# Designing a nanobody against a Gammaproteobacteria acyltransferase

The target is an acyltransferase from a Gammaproteobacteria bacterium.

Target sequence: MQSLEGLKLGVDAERVLVGSSAENRAAALALVSQGKRFLHIYSRDLDHAIYDNPPFVEAVRKLALYSRYSQIRILVRNSEKIVSRGHGLVALAQQLSSFIQIRKPAPDHDGYNEAFLVVDKMGVLHRKLSDRYEGEVSFHAPEQAAVLVKFFDEVWELSEPDPQLRRLHI

Starting nanobody, numbered sequentially along the chain: QVQLQESGGGLVQPGGSLRLSCAASGSTFSDNDVGWYRQAPGKQREPVAISDVDGDLSYAEPVKGRFTISRDNAQNKVYLQMNSLKPEDTAVYYCWLRSLEDFEDSWGQGTQVTVSS

Backbone model:
Amino acid sequence: MQSLEGLKLGVDAERVLVGSSAENRAAALALVSQGKRFLHIYSRDLDHAIYDNPPFVEAVRKLALYSRYSQIRILVRNSEKIVSRGHGLVALAQQLSSFIQIRKPAPDHDGYNEAFLVVDKMGVLHRKLSDRYEGEVSFHAPEQAAVLVKFFDEVWELSEPDPQLRRLHI
Amino acid sequence: QVQLQESGGGLVQPGGSLRLSCAASGSTFSDNDVGWYRQAPGKQREPVAISDVDGDLSYAEPVKGRFTISRDNAQNKVYLQMNSLKPEDTAVYYCWLRSLEDFEDSWGQGTQVTVSS
């Protein structure tokens, strides 16, 4: 993977390929660490290898608390691994529920197999197949971000809180 | 409603310098990301230099070391000092502001910069 050092959210449009869990984890952290307003995560199972680590959880906490306007929305189709193993990002969402919301997509979207993370409607980490790690990251892809966020919002409008995640509050 | 007005564009020889200025009304720069974009004929508008709300500065790779953004929050102005200008810097330059509150972009009307012999 090409180095992400020095790439700036909202400025650097270069597309960098990722192909491993470690590369996706580094790209997600680098994007979220520069976020100020929005985070959208669309995933099948909230990929523990990418999202369940202390640096990433801390970066999300800082974004959530950056201002009163911060909004973090997470869609997770299948919560079975979260229930059985726990997940630091889910625990954070429970602590910061006014800023971070997690929902389950309606079954209508069961045919959608992509995974993505969008920061501030500008930075994009995108995998065409959610069970693979091949993907790309860009710190400035506003047109791609707009397409993904529009799709995310359509799914979000019909989604509901996942009852299985509610039992983790205890 | 934010209004942005650029000034300082013009015709300059290669190797020359220009200083662009942008004044805002209807909002302040102190609580917002501000900066400069440019658009050459037939190309998409692209970021040039950004001064974010935390004071961090970002520059597009083609202009690093040659352009300097600065802001004066007391006078509600942002500047772009452009040195060592090249013909490829020829474009309409736009002042840009993004509100953290509603995350909407505001644009000036643009000022033409032409770098030619």
């Amino acid at each position: 993977m090409q180095s992400l050092e020095g790439l700036k959210l909202g400025v650097d449009a270069e597309r960098v390929l990722v192909g491993s869990s470690a590369e996706n984890r580094a790209a997600a952290l680098a994007l979220v660490s520069q976020g100020k307003r929005f985070l959208h995560i669309y995933s099948r199972d909230l990929d523990h290898a990418i999202y369940d680590n202390p640096p990433f959880v801390e970066a999300v906490r800082k974004l959530a608390l950056y201002s009163r306007y911060s909004q973090i929305r997470i869609l997770v189709r299948n919560s079975e691994k979260i229930v059985s193993r726990g997940h630091g990002l889910v625990a954070l969402a429970q602590q910061l529920s006014s800023f971070i919301q997690i929902r389950k997509p309606a079954p209508d979207h069961d045919g959608y197999n992509e995974a993505f993370l969008v920061v501030d409607k500008m930075g994009v980490l995108h995998r065409k197949l959610s069970d693979r790690y091949e993907g790309e990251v860009s710190f400035h892809a506003p047109e791609q971000a707009a397409v993904l966020v529009k799709f995310f919002d359509e799914v979000w409008e019909l989604s509901e809180p996942d009852p299985q995640l509610r039992r983790l509050h205890i | 409603q934010v209004q942005l007005q650029e000034s300082g564009g013009g015709l300059v020889q290669p190797g020359g310098s220009l200083r662009l200025s942008c004044a805002a009304s209807g909002s302040t720069f102190s609580d917002n990301d501000v900066g400069w974009y440019r658009q050459a004929p037939g190309k998409q508008r692209e970021p040039v230099a950004i001064s974010d709300v935390d004071g961090d500065l970002s520059y597009a790779e083609p202009v690093k070391g040659r352009f300097t953004i600065s802001r004066d929050n007391a006078q509600n102005k942002v500047y772009l000092q452009m040195n060592s200008l090249k013909p490829e810097d020829t474009a309409v330059y736009y002042c840009w502001l993004r509100s953290l509150e509603d995350f909407e972009d505001s644009w000036g009307q643009g000022t033409q910069v032409t770098v030619s012999s």

All structures and effects on binding described here are computed predictions rather than measurements.

## Ile50Tyr + Asp52Ser

With Ile50Tyr + Asp52Ser in place, the binder is predicted to fall far short of the template, the best design so far and for now the starting nanobody. In the template's CDR2 loop, Ile50 rests against target Val11 and Asp52 forms a salt bridge with target Lys36. The variant cannot be placed confidently on the target. Serine gives up the charge pairing and tyrosine may crowd Val11, so either change could be responsible.

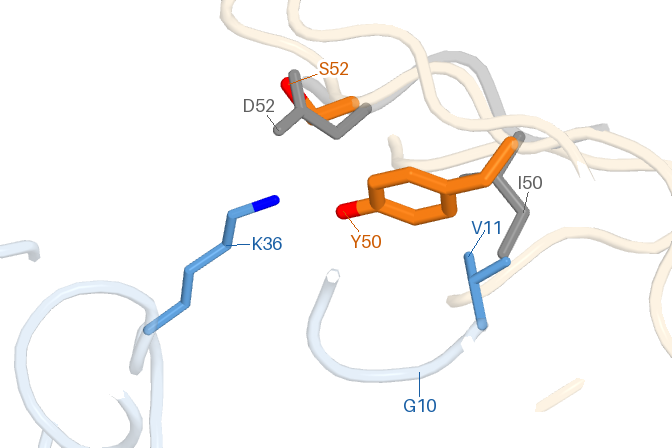
Ile50Tyr + Asp52Ser laid onto the template's pose near target Gly10, Val11 and Lys36, with old side chains in gray, new ones in orange and target residues in blue. Dashes in these pictures mark polar contacts in a single prediction; the discussion ignores those that don't recur across predictions.

## Phe103Trp

Following Phe103Trp, the complex shows greatly improved predicted binding. This CDR3 position lies against target Arg37, Phe38 and Asp120 both before and after the change. Since the partners are the same, the gain may come from tryptophan's broader double ring covering them more fully. This variant becomes the template.

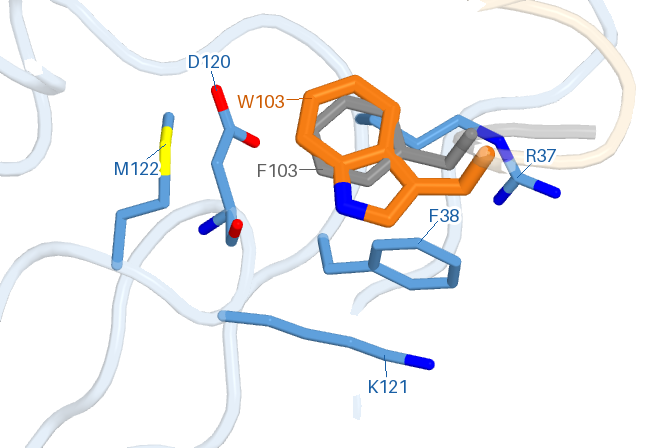
Phe103Trp beside target Arg37, Phe38, Asp120, Lys121 and Met122.

## Leu100Val + Trp103Tyr

The verdict on Leu100Val + Trp103Tyr is sharply reduced predicted binding. Leu100, also in CDR3, packs against target Lys36, Arg37 and Tyr66, and its backbone hydrogen-bonds to Arg37. Both changes shrink side chains that touch Arg37, which may leave that patch poorly covered. No reliable pose emerges, and the template stays.

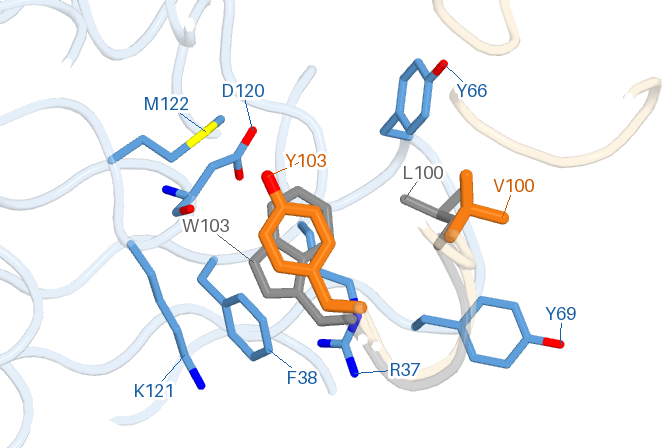
Leu100Val + Trp103Tyr laid onto the template's pose near target Arg37, Phe38, Tyr66 and Asp120.

## Ser58Asp + Leu100Ile

If Ser58Asp + Leu100Ile is introduced, binding is expected to suffer badly. Ser58 in CDR2 touches target Lys8, so an aspartate might seem a natural partner, but the variant finds no dependable pose. Isoleucine branches closer to the backbone than leucine and may fit poorly against target Lys36 and Arg37. The two effects cannot be separated, and neither change is kept.

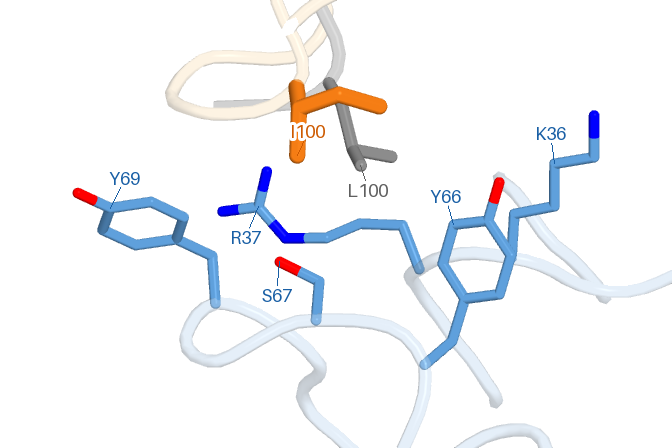
Leu100Ile beside target Lys36, Arg37, Tyr66, Ser67 and Tyr69.

## Asp33Ser + Glu101Val

Applied to the template, Asp33Ser + Glu101Val favors binding in the prediction. Position 33 in CDR1 has no stable target contact in either the template or the variant. In CDR3, Val101 loses the glutamate's hydrogen bond to target Tyr69, but still packs on that ring and keeps the backbone hydrogen bond to target Arg37. Elsewhere, binder Asp54 gains a salt bridge with target Lys36.

That bridge, or a nonpolar neighbor for Tyr69, could account for the gain, though neither change can be credited alone. Both enter the template.

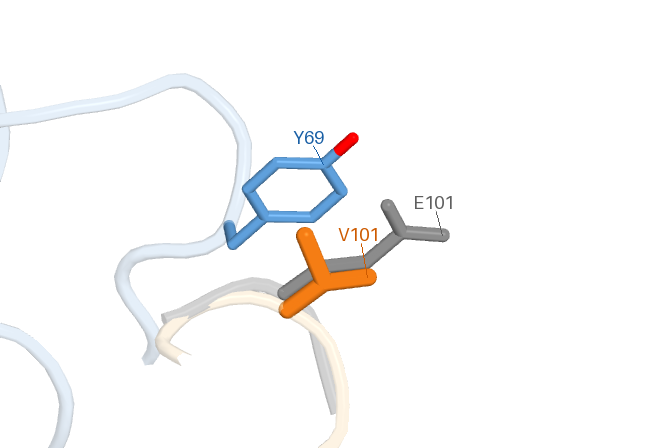
Glu101Val beside target Tyr69.

## Ile50Asp + Leu100Ile

For Ile50Asp + Leu100Ile, predicted binding to the target is much lower. Aspartate would put a charge where Ile50 makes a hydrophobic contact with target Val11, and isoleucine again reshapes the side chain lying on target Lys36 and Arg37. The resulting pose is too uncertain to read, and the template stands. Leu100Ile is common to this loss and an earlier one, which makes it a suspect without proving it the cause.

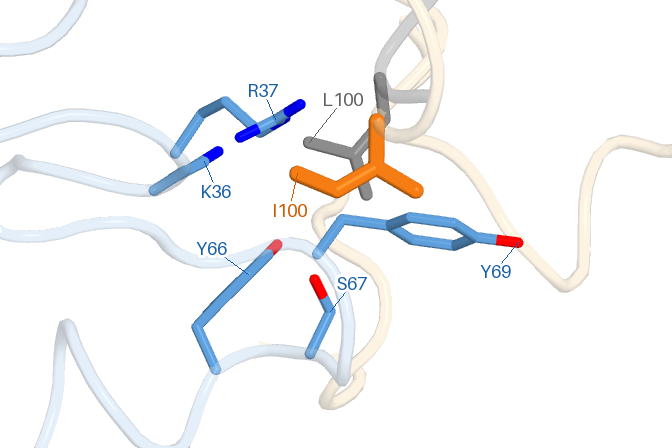
Leu100Ile next to target Lys36, Arg37, Tyr66, Ser67 and Tyr69.

## Leu100Phe

With Leu100Phe in place, the binder is predicted to outperform the template. Leucine here packs only on target Lys36 and Arg37, whereas phenylalanine also reaches Tyr66, Ser67 and Tyr69, with the backbone hydrogen bond to Arg37 intact. An aromatic ring plausibly suits a site lined by tyrosines and the long carbon stems of lysine and arginine. Binder Asp52 stops packing against Lys36 but retains its salt bridge. Phe100 is carried forward.

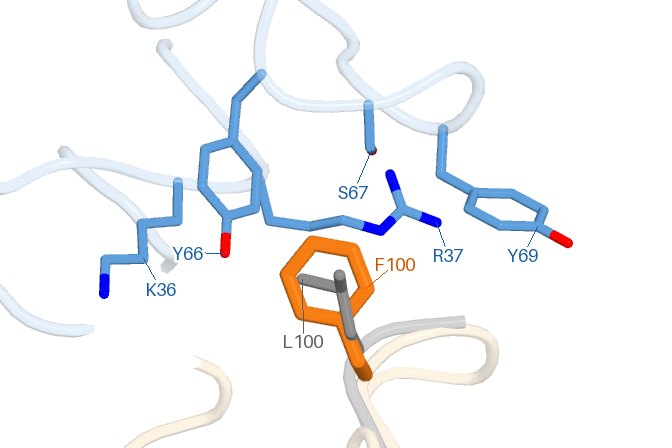
Leu100Phe among target Lys36, Arg37, Tyr66, Ser67 and Tyr69.

## Asp54Pro + Asp56Ser

Following Asp54Pro + Asp56Ser, the complex shows severely impaired predicted binding. In CDR2, Asp54 pairs with target Lys36 and both hydrogen-bonds to and packs on the helix residue Tyr66 of the target, while Asp56 only grazes Lys36. The variant has no trustworthy pose and is dropped. Losing Asp54's polar contacts seems the likelier cause, although proline may also distort the loop.

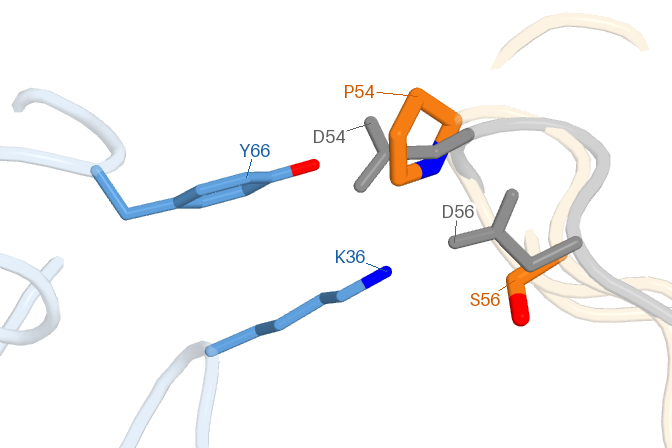
Asp54Pro + Asp56Ser laid onto the template's pose near target Lys36 and Tyr66.

## Trp103Tyr

The verdict on Trp103Tyr alone is a large drop in predicted binding. In the current template, Trp103 packs on target Arg37, Phe38 and Asp120 and hydrogen-bonds to the Asp120 backbone. Tyrosine preserves all of this and even touches target Lys121, so the contacts do not explain the loss. As in the comparison with phenylalanine, ring size and shape may matter. Trp103 stays, and this change could by itself account for the loss with Leu100Val + Trp103Tyr.

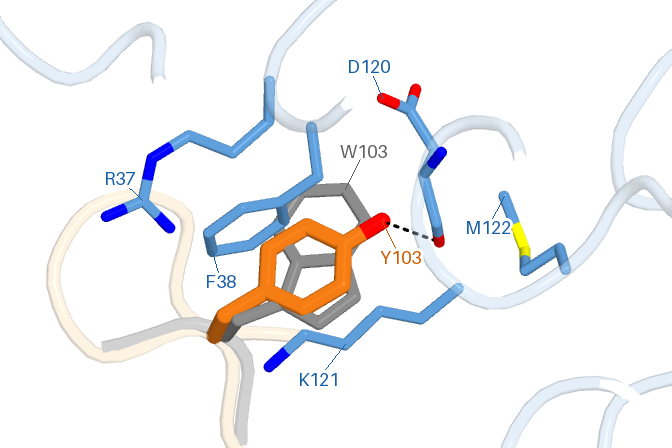
Trp103Tyr beside target Arg37, Phe38, Asp120, Lys121 and Met122.

## Phe100Pro

If Phe100Pro is introduced, binding is expected to weaken. Proline keeps the backbone hydrogen bond to target Arg37 but gives up all the packing from Lys36 and Arg37 across to Tyr66, Ser67 and Tyr69. This suggests that the side chain contributes beyond what the backbone provides. Phe100 is retained.

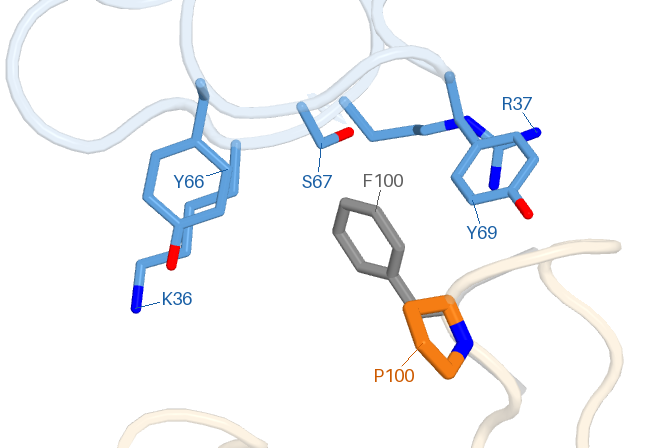
Phe100Pro beside target Lys36, Arg37, Tyr66, Ser67 and Tyr69.

## Asp54Tyr + Trp103His

Applied to the template, Asp54Tyr + Trp103His strongly disfavors binding in the model. Tyrosine cannot replace Asp54's salt bridge with target Lys36, and histidine offers target Arg37, Phe38 and Asp120 a much smaller ring than tryptophan does. Either could explain why no convincing pose is found. The template is unchanged.

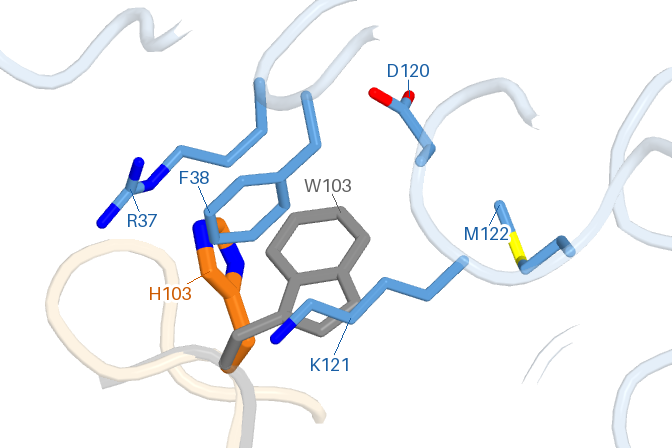
Trp103His laid onto the template's pose near target Arg37, Phe38, Asp120, Lys121 and Met122.

## Val53Thr

For Val53Thr, predicted binding to the target is roughly steady. Val53 in CDR2 packs against target Tyr66, while the similarly shaped threonine hydrogen-bonds to it instead. One interaction appears to offset the other, and the template keeps valine.

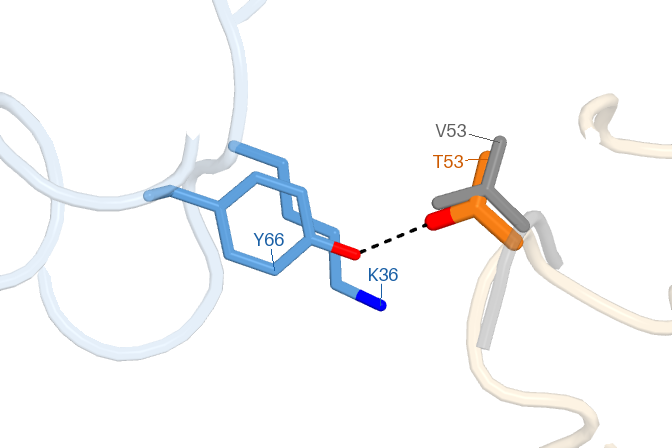
Val53Thr beside target Lys36 and Tyr66.

## Asp52Glu

With Asp52Glu in place, the binder is predicted to do far worse than the template. Asp52 forms a salt bridge with target Lys36, and although glutamate carries the same charge, the variant cannot be positioned with confidence. Its extra methylene may push the carboxylate out of place. Together with the earlier variant containing Ser52, this suggests that the position needs both the right charge and the right length. Asp52 remains.

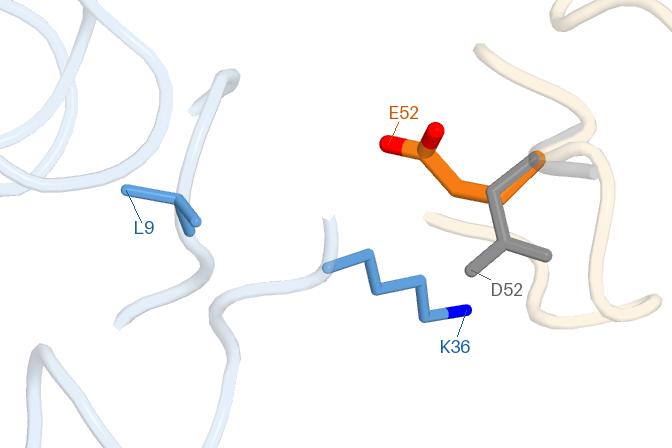
Asp52Glu laid onto the template's pose near target Leu9 and Lys36.

## Tyr59Ile + Phe100Gln

Following Tyr59Ile + Phe100Gln, the complex shows impaired predicted binding. Position 59 in CDR2 only brushes target Val11 with either side chain. Gln100 keeps the backbone hydrogen bond to target Arg37 and adds one to the Lys36 backbone, but loses all the ring's packing. Binder Ser58 gains contact with Val11. The lost packing is the likelier cause, as with proline, though Tyr59Ile may contribute. Neither change is adopted.

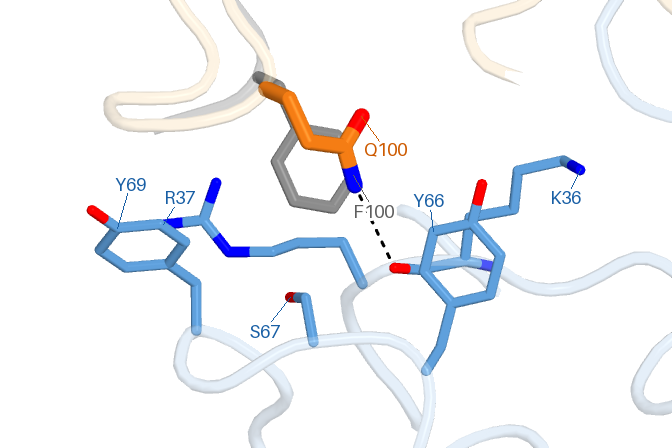
Phe100Gln beside target Lys36, Arg37, Tyr66, Ser67 and Tyr69.

## Phe100Tyr

The verdict on Phe100Tyr is essentially unchanged predicted binding. Tyrosine preserves phenylalanine's contacts and adds hydrogen bonds to target Ser67 and the Lys36 backbone. These bring no clear gain, perhaps because they merely replace bonds to water. The ring seems to be what counts, and Phe100 stays.

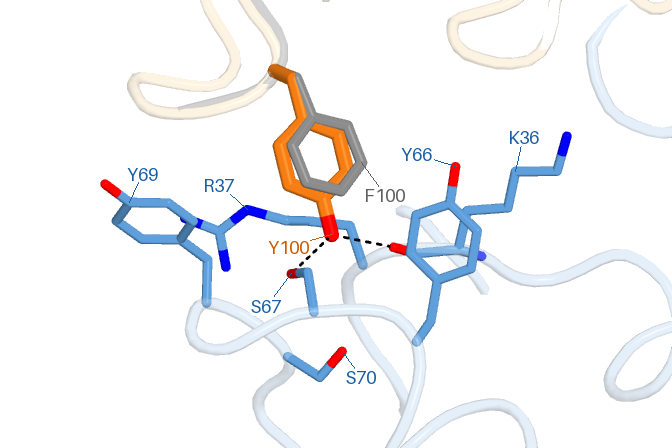
Phe100Tyr among target Lys36, Arg37, Tyr66, Ser67, Tyr69 and Ser70.

## The resulting design

The best design is the Leu100Phe variant, which carries Asp33Ser + Leu100Phe + Glu101Val + Phe103Trp. It is predicted to bind far better than the starting nanobody, with a confidently modelled interface.

Final sequence: QVQLQESGGGLVQPGGSLRLSCAASGSTFSDNSVGWYRQAPGKQREPVAISDVDGDLSYAEPVKGRFTISRDNAQNKVYLQMNSLKPEDTAVYYCWLRSFVDWEDSWGQGTQVTVSS

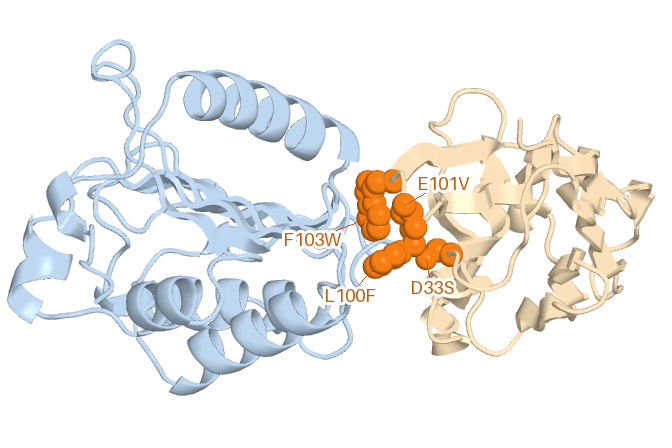
The whole final complex, with the target in pale blue, the binder in pale orange and side chains that differ from the start as orange spheres.

## What this target wants from a binder

The predictions favor aromatic side chains in CDR3 on either side of target Arg37. Binder position 103 does best with tryptophan against target Arg37, Phe38 and Asp120. Position 100 does best with phenylalanine or tyrosine, spanning target Lys36 to Tyr69. The backbones of positions 100 and 101 hydrogen-bond to Arg37, and valine at 101, introduced together with Ser33, is enough to pack on Tyr69.

In CDR2, the predictions favor aspartates at 52 and 54 facing target Lys36, and accept valine or threonine at 53 beside target Tyr66. Ile50 and framework Pro47 cover target Val11, with Pro47 also touching His140, while Ser58 meets Lys8. The evidence for Ile50, Asp54 and Ser58 comes only from paired changes, and Pro47 is untested.

The modelled results argue against smaller rings at 103, non-aromatic residues at 100 and a longer acid at 52. They also caution against counting on extra hydrogen bonds, which bring no clear predicted gain at either 53 or 100.